Designing a minibinder against a UspA domain-containing protein

The target was a UspA domain-containing protein from Betaproteobacteria.

Target sequence: MFKHILIPTDGSAVANKAVKAGIQLAKALGAKVTGYYAVEPMRPHVYGEGHMITNSQMVKAWEERAREYGERQLEILAKSAKAAGVPFNALVTVAETPYEGIIEATKQQKCDAIFMASHGRSGLQGLIMGSVTHKVLAHSTLPVLVYR

Starting binder sequence: SSYKQEQFEALSELFLKNYPGNPKLIRGIEEFGDRMDAAENYREEKKIVYEFIDWLGRFDAEEKRKAQ

A model of the two together, with the target as the first chain:
Amino acid sequence: MFKHILIPTDGSAVANKAVKAGIQLAKALGAKVTGYYAVEPMRPHVYGEGHMITNSQMVKAWEERAREYGERQLEILAKSAKAAGVPFNALVTVAETPYEGIIEATKQQKCDAIFMASHGRSGLQGLIMGSVTHKVLAHSTLPVLVYR
Amino acid sequence: SSYKQEQFEALSELFLKNYPGNPKLIRGIEEFGDRMDAAENYREEKKIVYEFIDWLGRFDAEEKRKAQ
């Protein structure tokens, strides 16, 4: 039986629908929720090594704003969990890739399941499943519920 | 505002602080800002932000050469 569900979001409308559904599932199960947001690091190798200058101020501004954005998205989730009477905590980390961040977050928080959207903010039309969700399914040792 | 819009704003704020009143910077931010406003999806926003980062890097290098 699931007792602690990780619900990742990237702030997209698709992810936010999954968040709301995941909170209702947690309520029905008497589970608690960790909401998770992965901050993408600024990638100087792609933009700076040969032709673009990346400095520590740009990296800092990028990551601080991304963290603030993630915190705002998780506050939306927290309000939904509170309204449903579901115990909730928020987690934001910097992760090289979102799927690795999700897997590590489940270990750190001792989650026993993942509930996530089929797609993220890229929203590629015609794809059955987004690349983050596909990689979570391939790498998770925990049950994964995908909301379509 | 979207995630990439937030990234655009953070970088713009940093450079405006570092180069106050610079007309080339202001014009560049306005032109990229217009493109961000017209973007229809995350993929377009991401492309514009990465082009902006590249442009900012070249702008910064040129301004540092002028100051030497």

All structures and binding effects described here were computed, and none was measured.

The first variant combined S2T, E6K and N18I, and was predicted to be very harmful. No reliable bound structure emerged. In the starting design, which remained the reference, Glu6 in the binder's first helix formed salt bridges with target Arg65 and Arg72, Asn18 hydrogen-bonded to target Gln57, and Ser2 only grazed target Tyr69. Placing lysine beside the arginines was a plausible cause, though the changes were not separated.

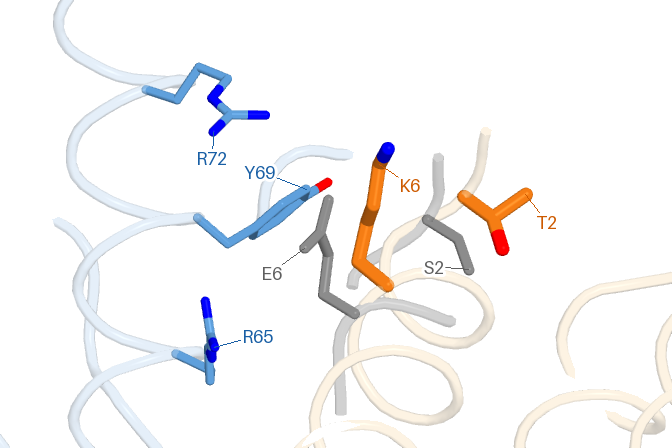
E6K and S2T near target Arg65, Tyr69 and Arg72, with old side chains in gray, new ones in orange and target residues in blue. The close-ups each come from a single predicted structure, whose polar contacts are dashed; some don't hold up in repeat predictions, and the text doesn't count them.

With E6L, L14N and D54I together, predicted affinity decreased sharply. The complex again could not be modelled with confidence. Leucine could not replace the salt bridges of Glu6, and asparagine put a polar group where binder Leu14 had rested against target Gln57, Met58 and Ala61. Asp54, in the binder's third helix, had only brushed target Met52.

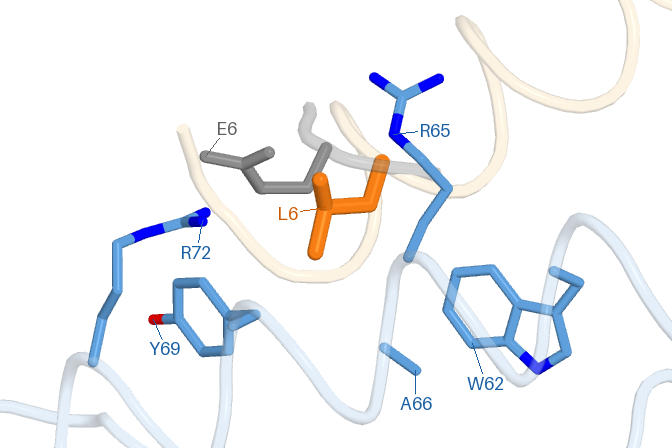
E6L with target Arg65, Tyr69 and Arg72.

A10L alone was expected to reduce affinity greatly. Ala10 in the binder's first helix lay against target Arg65. The variant gave no dependable structure to inspect, but the result suggested too little room there for leucine.

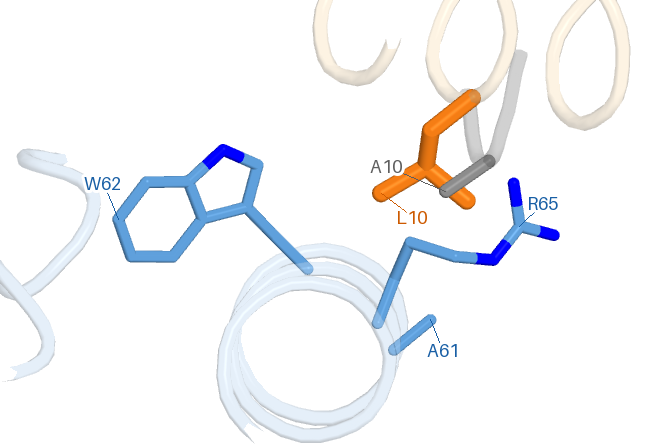
A10L with target Ala61, Trp62 and Arg65.

V49Y was predicted to be strongly harmful. Val49 in the binder's third helix made a hydrophobic contact with target Trp62. The placement of the variant was uncertain, so crowding between the much larger tyrosine and the tryptophan was only a likely explanation.

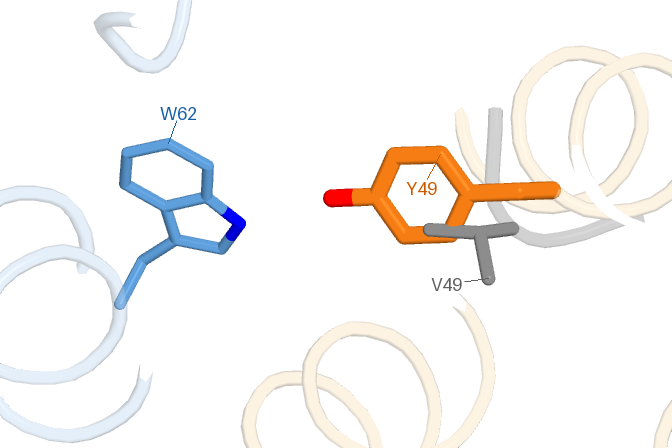
V49Y beside target Trp62.

D54N increased predicted affinity and became the reference. Where the binder's aspartate had hardly reached target Met52, asparagine settled against it. The two side chains are similar in size, so a neutral amide may simply have been easier than a charged carboxylate to hold beside methionine.

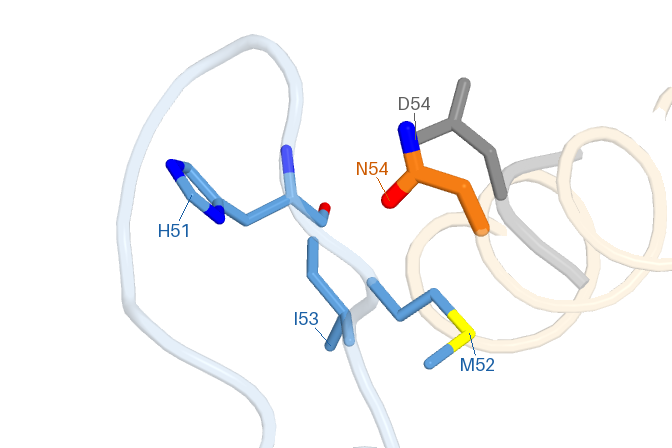
D54N with target His51, Met52 and Ile53.

L14N, now on its own, was expected to reduce affinity substantially and was not kept. Contacts of binder Leu14 with target Gln57, Met58 and Ala61 gave way to a complex that could not be placed reliably. This largely nonpolar patch may have offered too little hydrogen bonding to repay the burial of an amide.

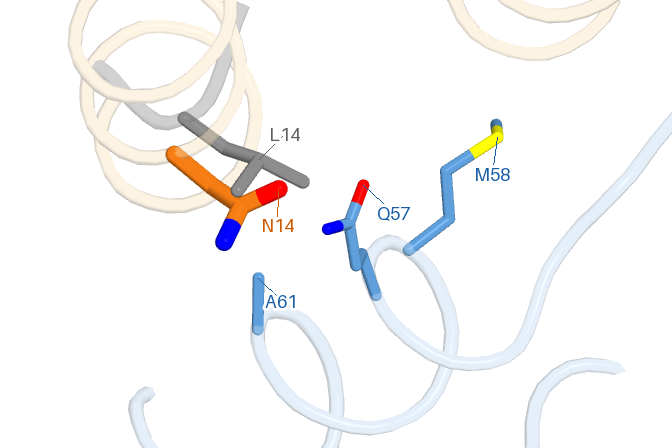
L14N with target Gln57, Met58 and Ala61.

The combination of S2L, Y3W and E6Q was predicted to be very harmful. Binder Leu2 found no lasting contact. Trp3 kept the contacts of Tyr3 with target Tyr69 and Arg121 and gained a hydrogen bond to target Tyr37, but lost target Ala66. Gln6 retained a backbone hydrogen bond to target Arg65, lost target Tyr69, and replaced the salt bridge to target Arg72 with a hydrogen bond. The missing negative charge may have contributed.

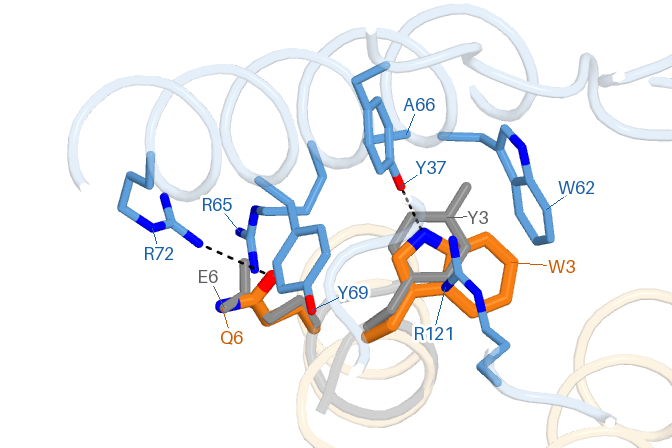
Y3W and E6Q with target Tyr37, Arg65, Tyr69, Arg72 and Arg121.

For K64L, predicted affinity decreased. Lys64, late in the binder's third helix, had only skimmed target Asn55, whereas leucine lay against the target loop at Gly50, His51 and Met52. The binder shifted and gained contacts through Tyr3 and Leu14, but lost the hydrogen bonds from Glu6 to target Arg65 and from Asn18 to target Gln57. The new packing apparently did not repay the disturbance.

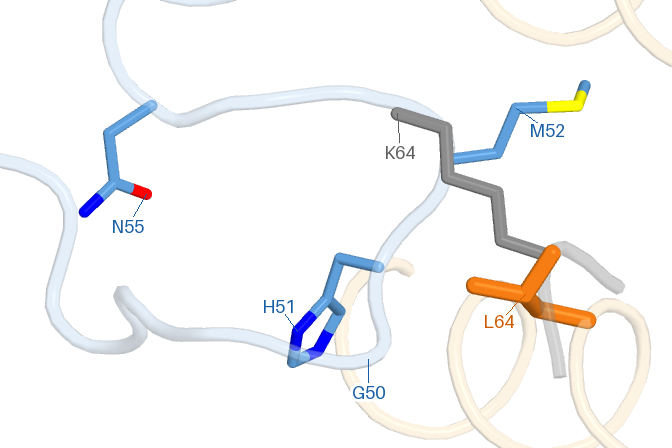
K64L with target Gly50, His51, Met52 and Asn55.

I53V was predicted to be helpful and joined D54N in the reference. In the binder's third helix, valine touched the same target residues as isoleucine had: Met42, Met52, Met58 and Trp62. Elsewhere, the salt bridge from binder Glu9 to target Arg65 was lost. These contacts did not explain the gain, although a smaller side chain may have fitted more comfortably.

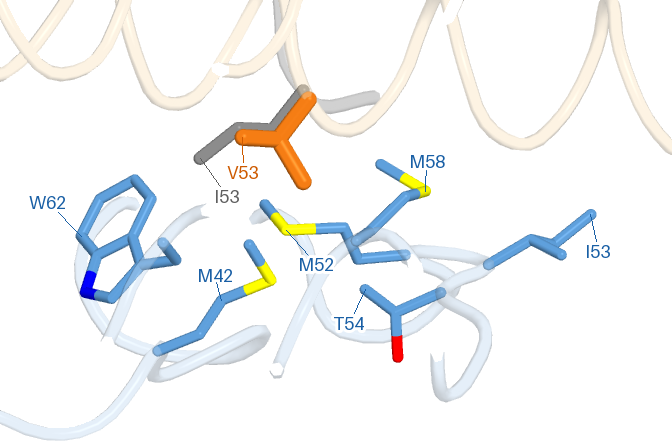
I53V with target Met42, Met52, Met58 and Trp62.

A variant carrying E6Y, E9P and Y50H showed a large decrease in predicted affinity. No trustworthy complex was obtained. It removed the charge of binder Glu6, put a proline into the first helix, and replaced the Tyr50 ring that had met target Arg43, Met52 and Trp62. Glu9 made little contact by then, but proline could have distorted the helix. Any of the three might have been responsible.

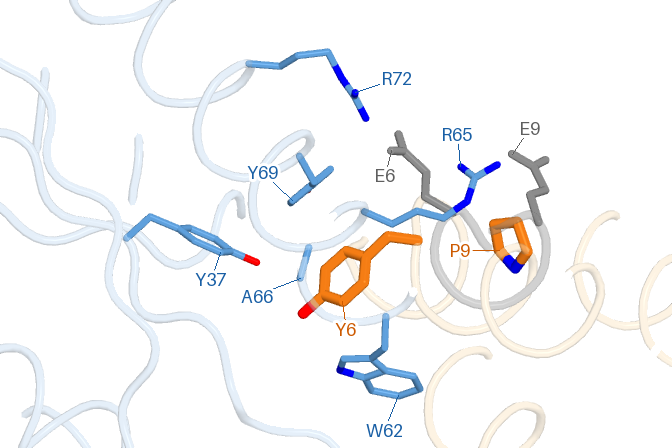
E6Y and E9P with target Arg65, Tyr69 and Arg72.

Together, K4M, Q7I and G57L were expected to enhance affinity, and all were carried forward. Binder Met4 leaned on target Trp62, which lysine had scarcely reached. Ile7 gave up the glutamine's hydrogen bond to the Trp62 backbone but spread across target Trp62, Arg65 and Ala66. In the third helix, Leu57 reached target Ile53, Thr54 and Met58, where glycine had offered almost nothing. Binder Asn54 also gained target Tyr47, while Val53 lost target Trp62. Broader hydrophobic coverage probably helped, though no single change could be credited.

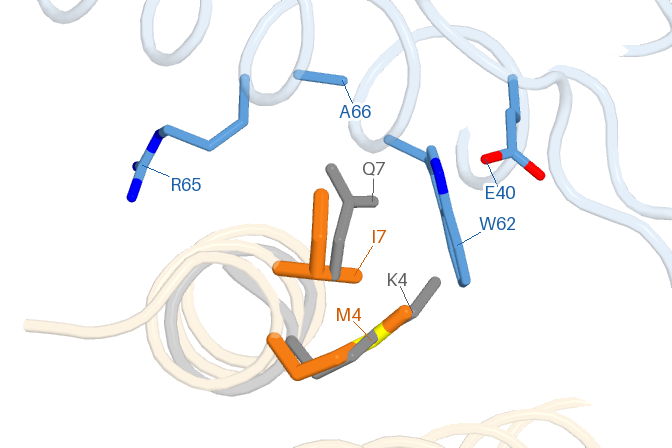
Q7I and K4M with target Glu40, Trp62, Arg65 and Ala66.

E9R, A10K and Y50F as a set were predicted to be severely harmful. Binder Arg9 had no stable partner, and Lys10 touched target Ala61 while bringing a positive charge close to target Arg65. Phe50 kept target Trp62 but lost the tyrosine's contacts with target Arg43 and Tyr47, including a hydrogen bond to the Arg43 backbone. Binder Met4 and Glu6 lost contacts too. Charge repulsion and the missing hydroxyl may both have mattered, despite a new salt bridge from binder Lys46 to target Glu40.

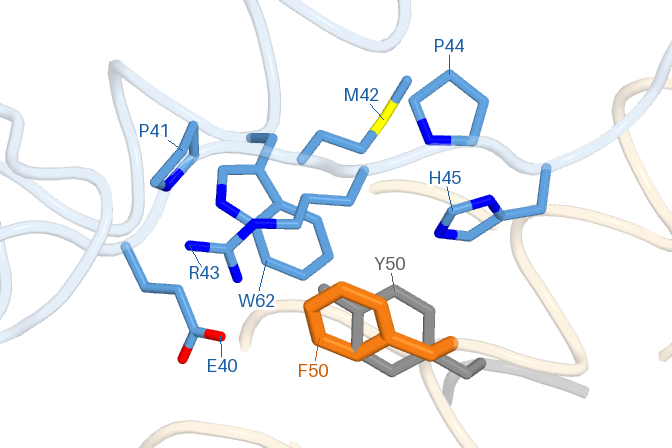
Y50F with target Met42, Arg43 and Trp62.

L57N was predicted to be harmless, with no clear gain, so the reference kept leucine. The binder's asparagine still touched target Ile53 but no longer Thr54 or Met58. Those leucine contacts therefore seemed dispensable, which hinted that the earlier triple change owed more to Met4 or Ile7.

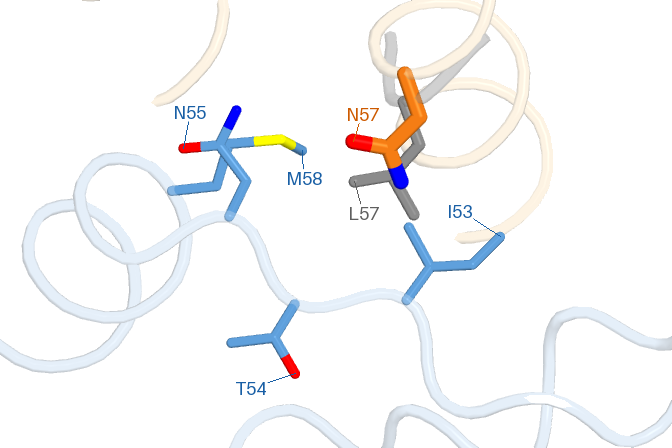
L57N with target Ile53, Thr54 and Met58.

L14A left predicted affinity about the same and was not adopted. Binder Leu14 had been resting on target Gln57 and Met58, whereas alanine only grazed target Ala61. Set beside L14N, this suggested that losing bulk here mattered less than introducing polarity, although the two were made on different references.

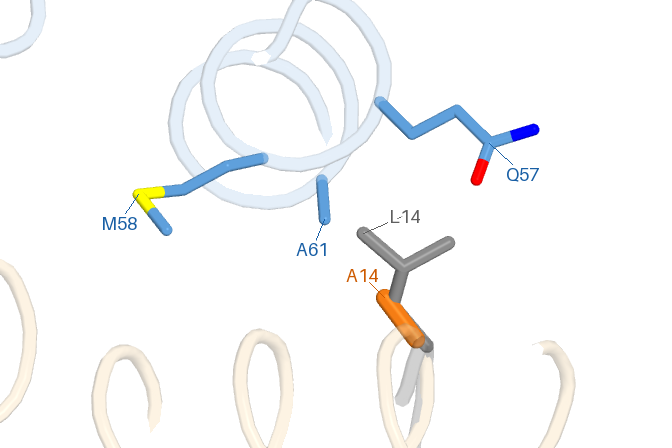
L14A with target Gln57, Met58 and Ala61.

F15L, L56E and D60W were collectively predicted to be harmless, and the reference stayed as it was. Binder Leu15 lost the phenylalanine's contact with target Met58, Glu56 maintained the leucine's contact with that methionine, and Trp60 traded a hydrogen bond to target Asn55 for packing against Met58. Binder Asn18 also lost its hydrogen bond to target Gln57. Gains and losses may have cancelled.

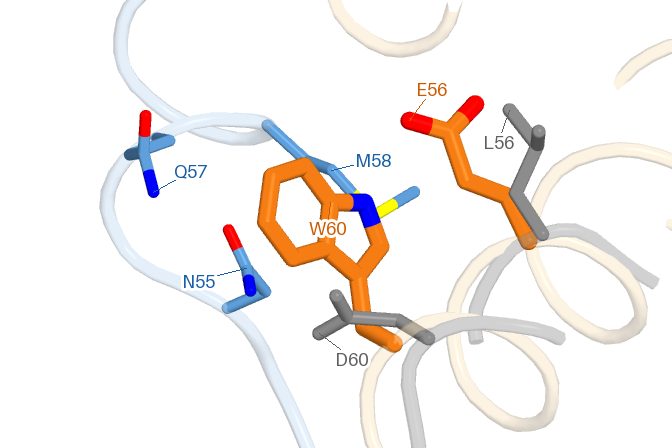
D60W and L56E with target Asn55, Gln57 and Met58.

Predicted affinity decreased steeply with E6P, A10V and Y42H. Binder Pro6 still touched target Arg65 but lost the hydrogen bond to it, along with target Tyr69 and the salt bridge to Arg72. Val10 added a contact with target Ala61, and His42 kept a hydrogen bond to target Arg121 but lost Ser122. Binder Tyr3, Leu11 and Glu13 also lost contacts, as might follow if proline or the bulkier valine had unsettled the first helix.

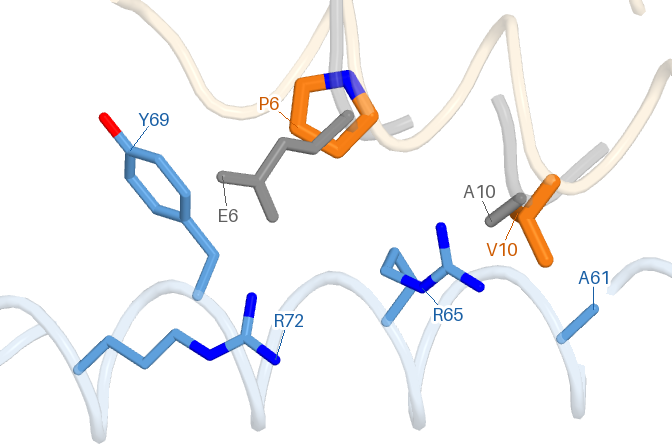
E6P and A10V with target Ala61, Arg65, Tyr69 and Arg72.

S1T, Y42L and R43E together were expected to reduce affinity. Binder Thr1, like serine, stayed at the fringe of target Tyr69. Leu42 still lay against target Arg121 but lacked the tyrosine's hydrogen bond to it and its contact with Ser122. Glu43 lost the contact that the binder's arginine had made with target Leu124. A looser hold on this loop was a plausible cause, accompanied by lost packing at binder Met4, Ile7 and Leu11.

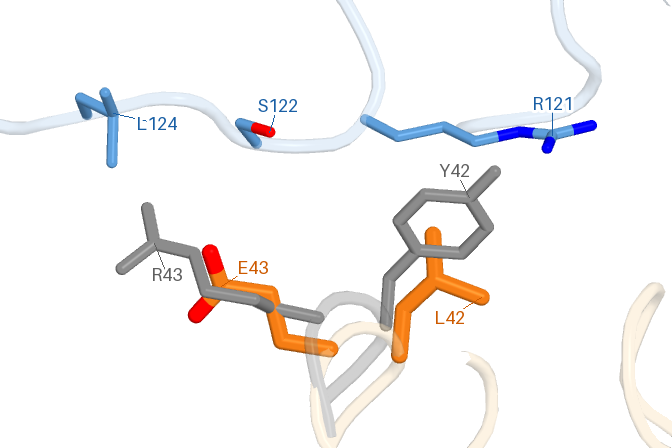
Y42L and R43E with target Arg121, Ser122 and Leu124.

The best design overall carried K4M, Q7I, I53V, D54N and G57L. Its predicted affinity was far higher than that of the starting design, and its interface was modelled with confidence.

Final binder sequence: SSYMQEIFEALSELFLKNYPGNPKLIRGIEEFGDRMDAAENYREEKKIVYEFVNWLLRFDAEEKRKAQ

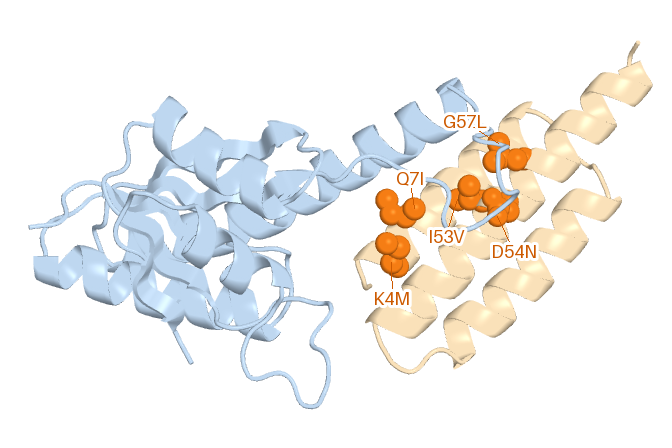
The final complex, with the target in pale blue, the binder in pale orange and side chains that differ from the start as orange spheres.

The predictions favored a binder that covered target Trp62 and Met58 with nonpolar side chains of moderate size. Binder Met4, Ile7, Leu11 and Val49 surrounded the tryptophan, while Val53 met target Met42 and Met58. More bulk was not always better, since valine beat isoleucine at binder position 53 and tyrosine was strongly disfavored at 49. Neutral asparagine was preferred to aspartate at 54. Position 14 accepted leucine or alanine but not asparagine, and 57 accepted leucine or asparagine.

Around target Arg65 and Arg72, the predictions favored binder Glu6 and Glu13 as acidic partners, with a small alanine at 10. Every variant that replaced Glu6 fared much worse, though each carried other changes. Evidence from combined changes likewise supported keeping binder Tyr3, Tyr42 and Arg43 against the target loop from Arg121 to Leu124, and Tyr50 with its hydrogen bond to target Arg43. The features to avoid, by these predictions, were positive charge near target Arg65, proline in the first helix, larger side chains at binder positions 10 and 49, and extra packing at 64 that shifted the binder off its existing hydrogen bonds.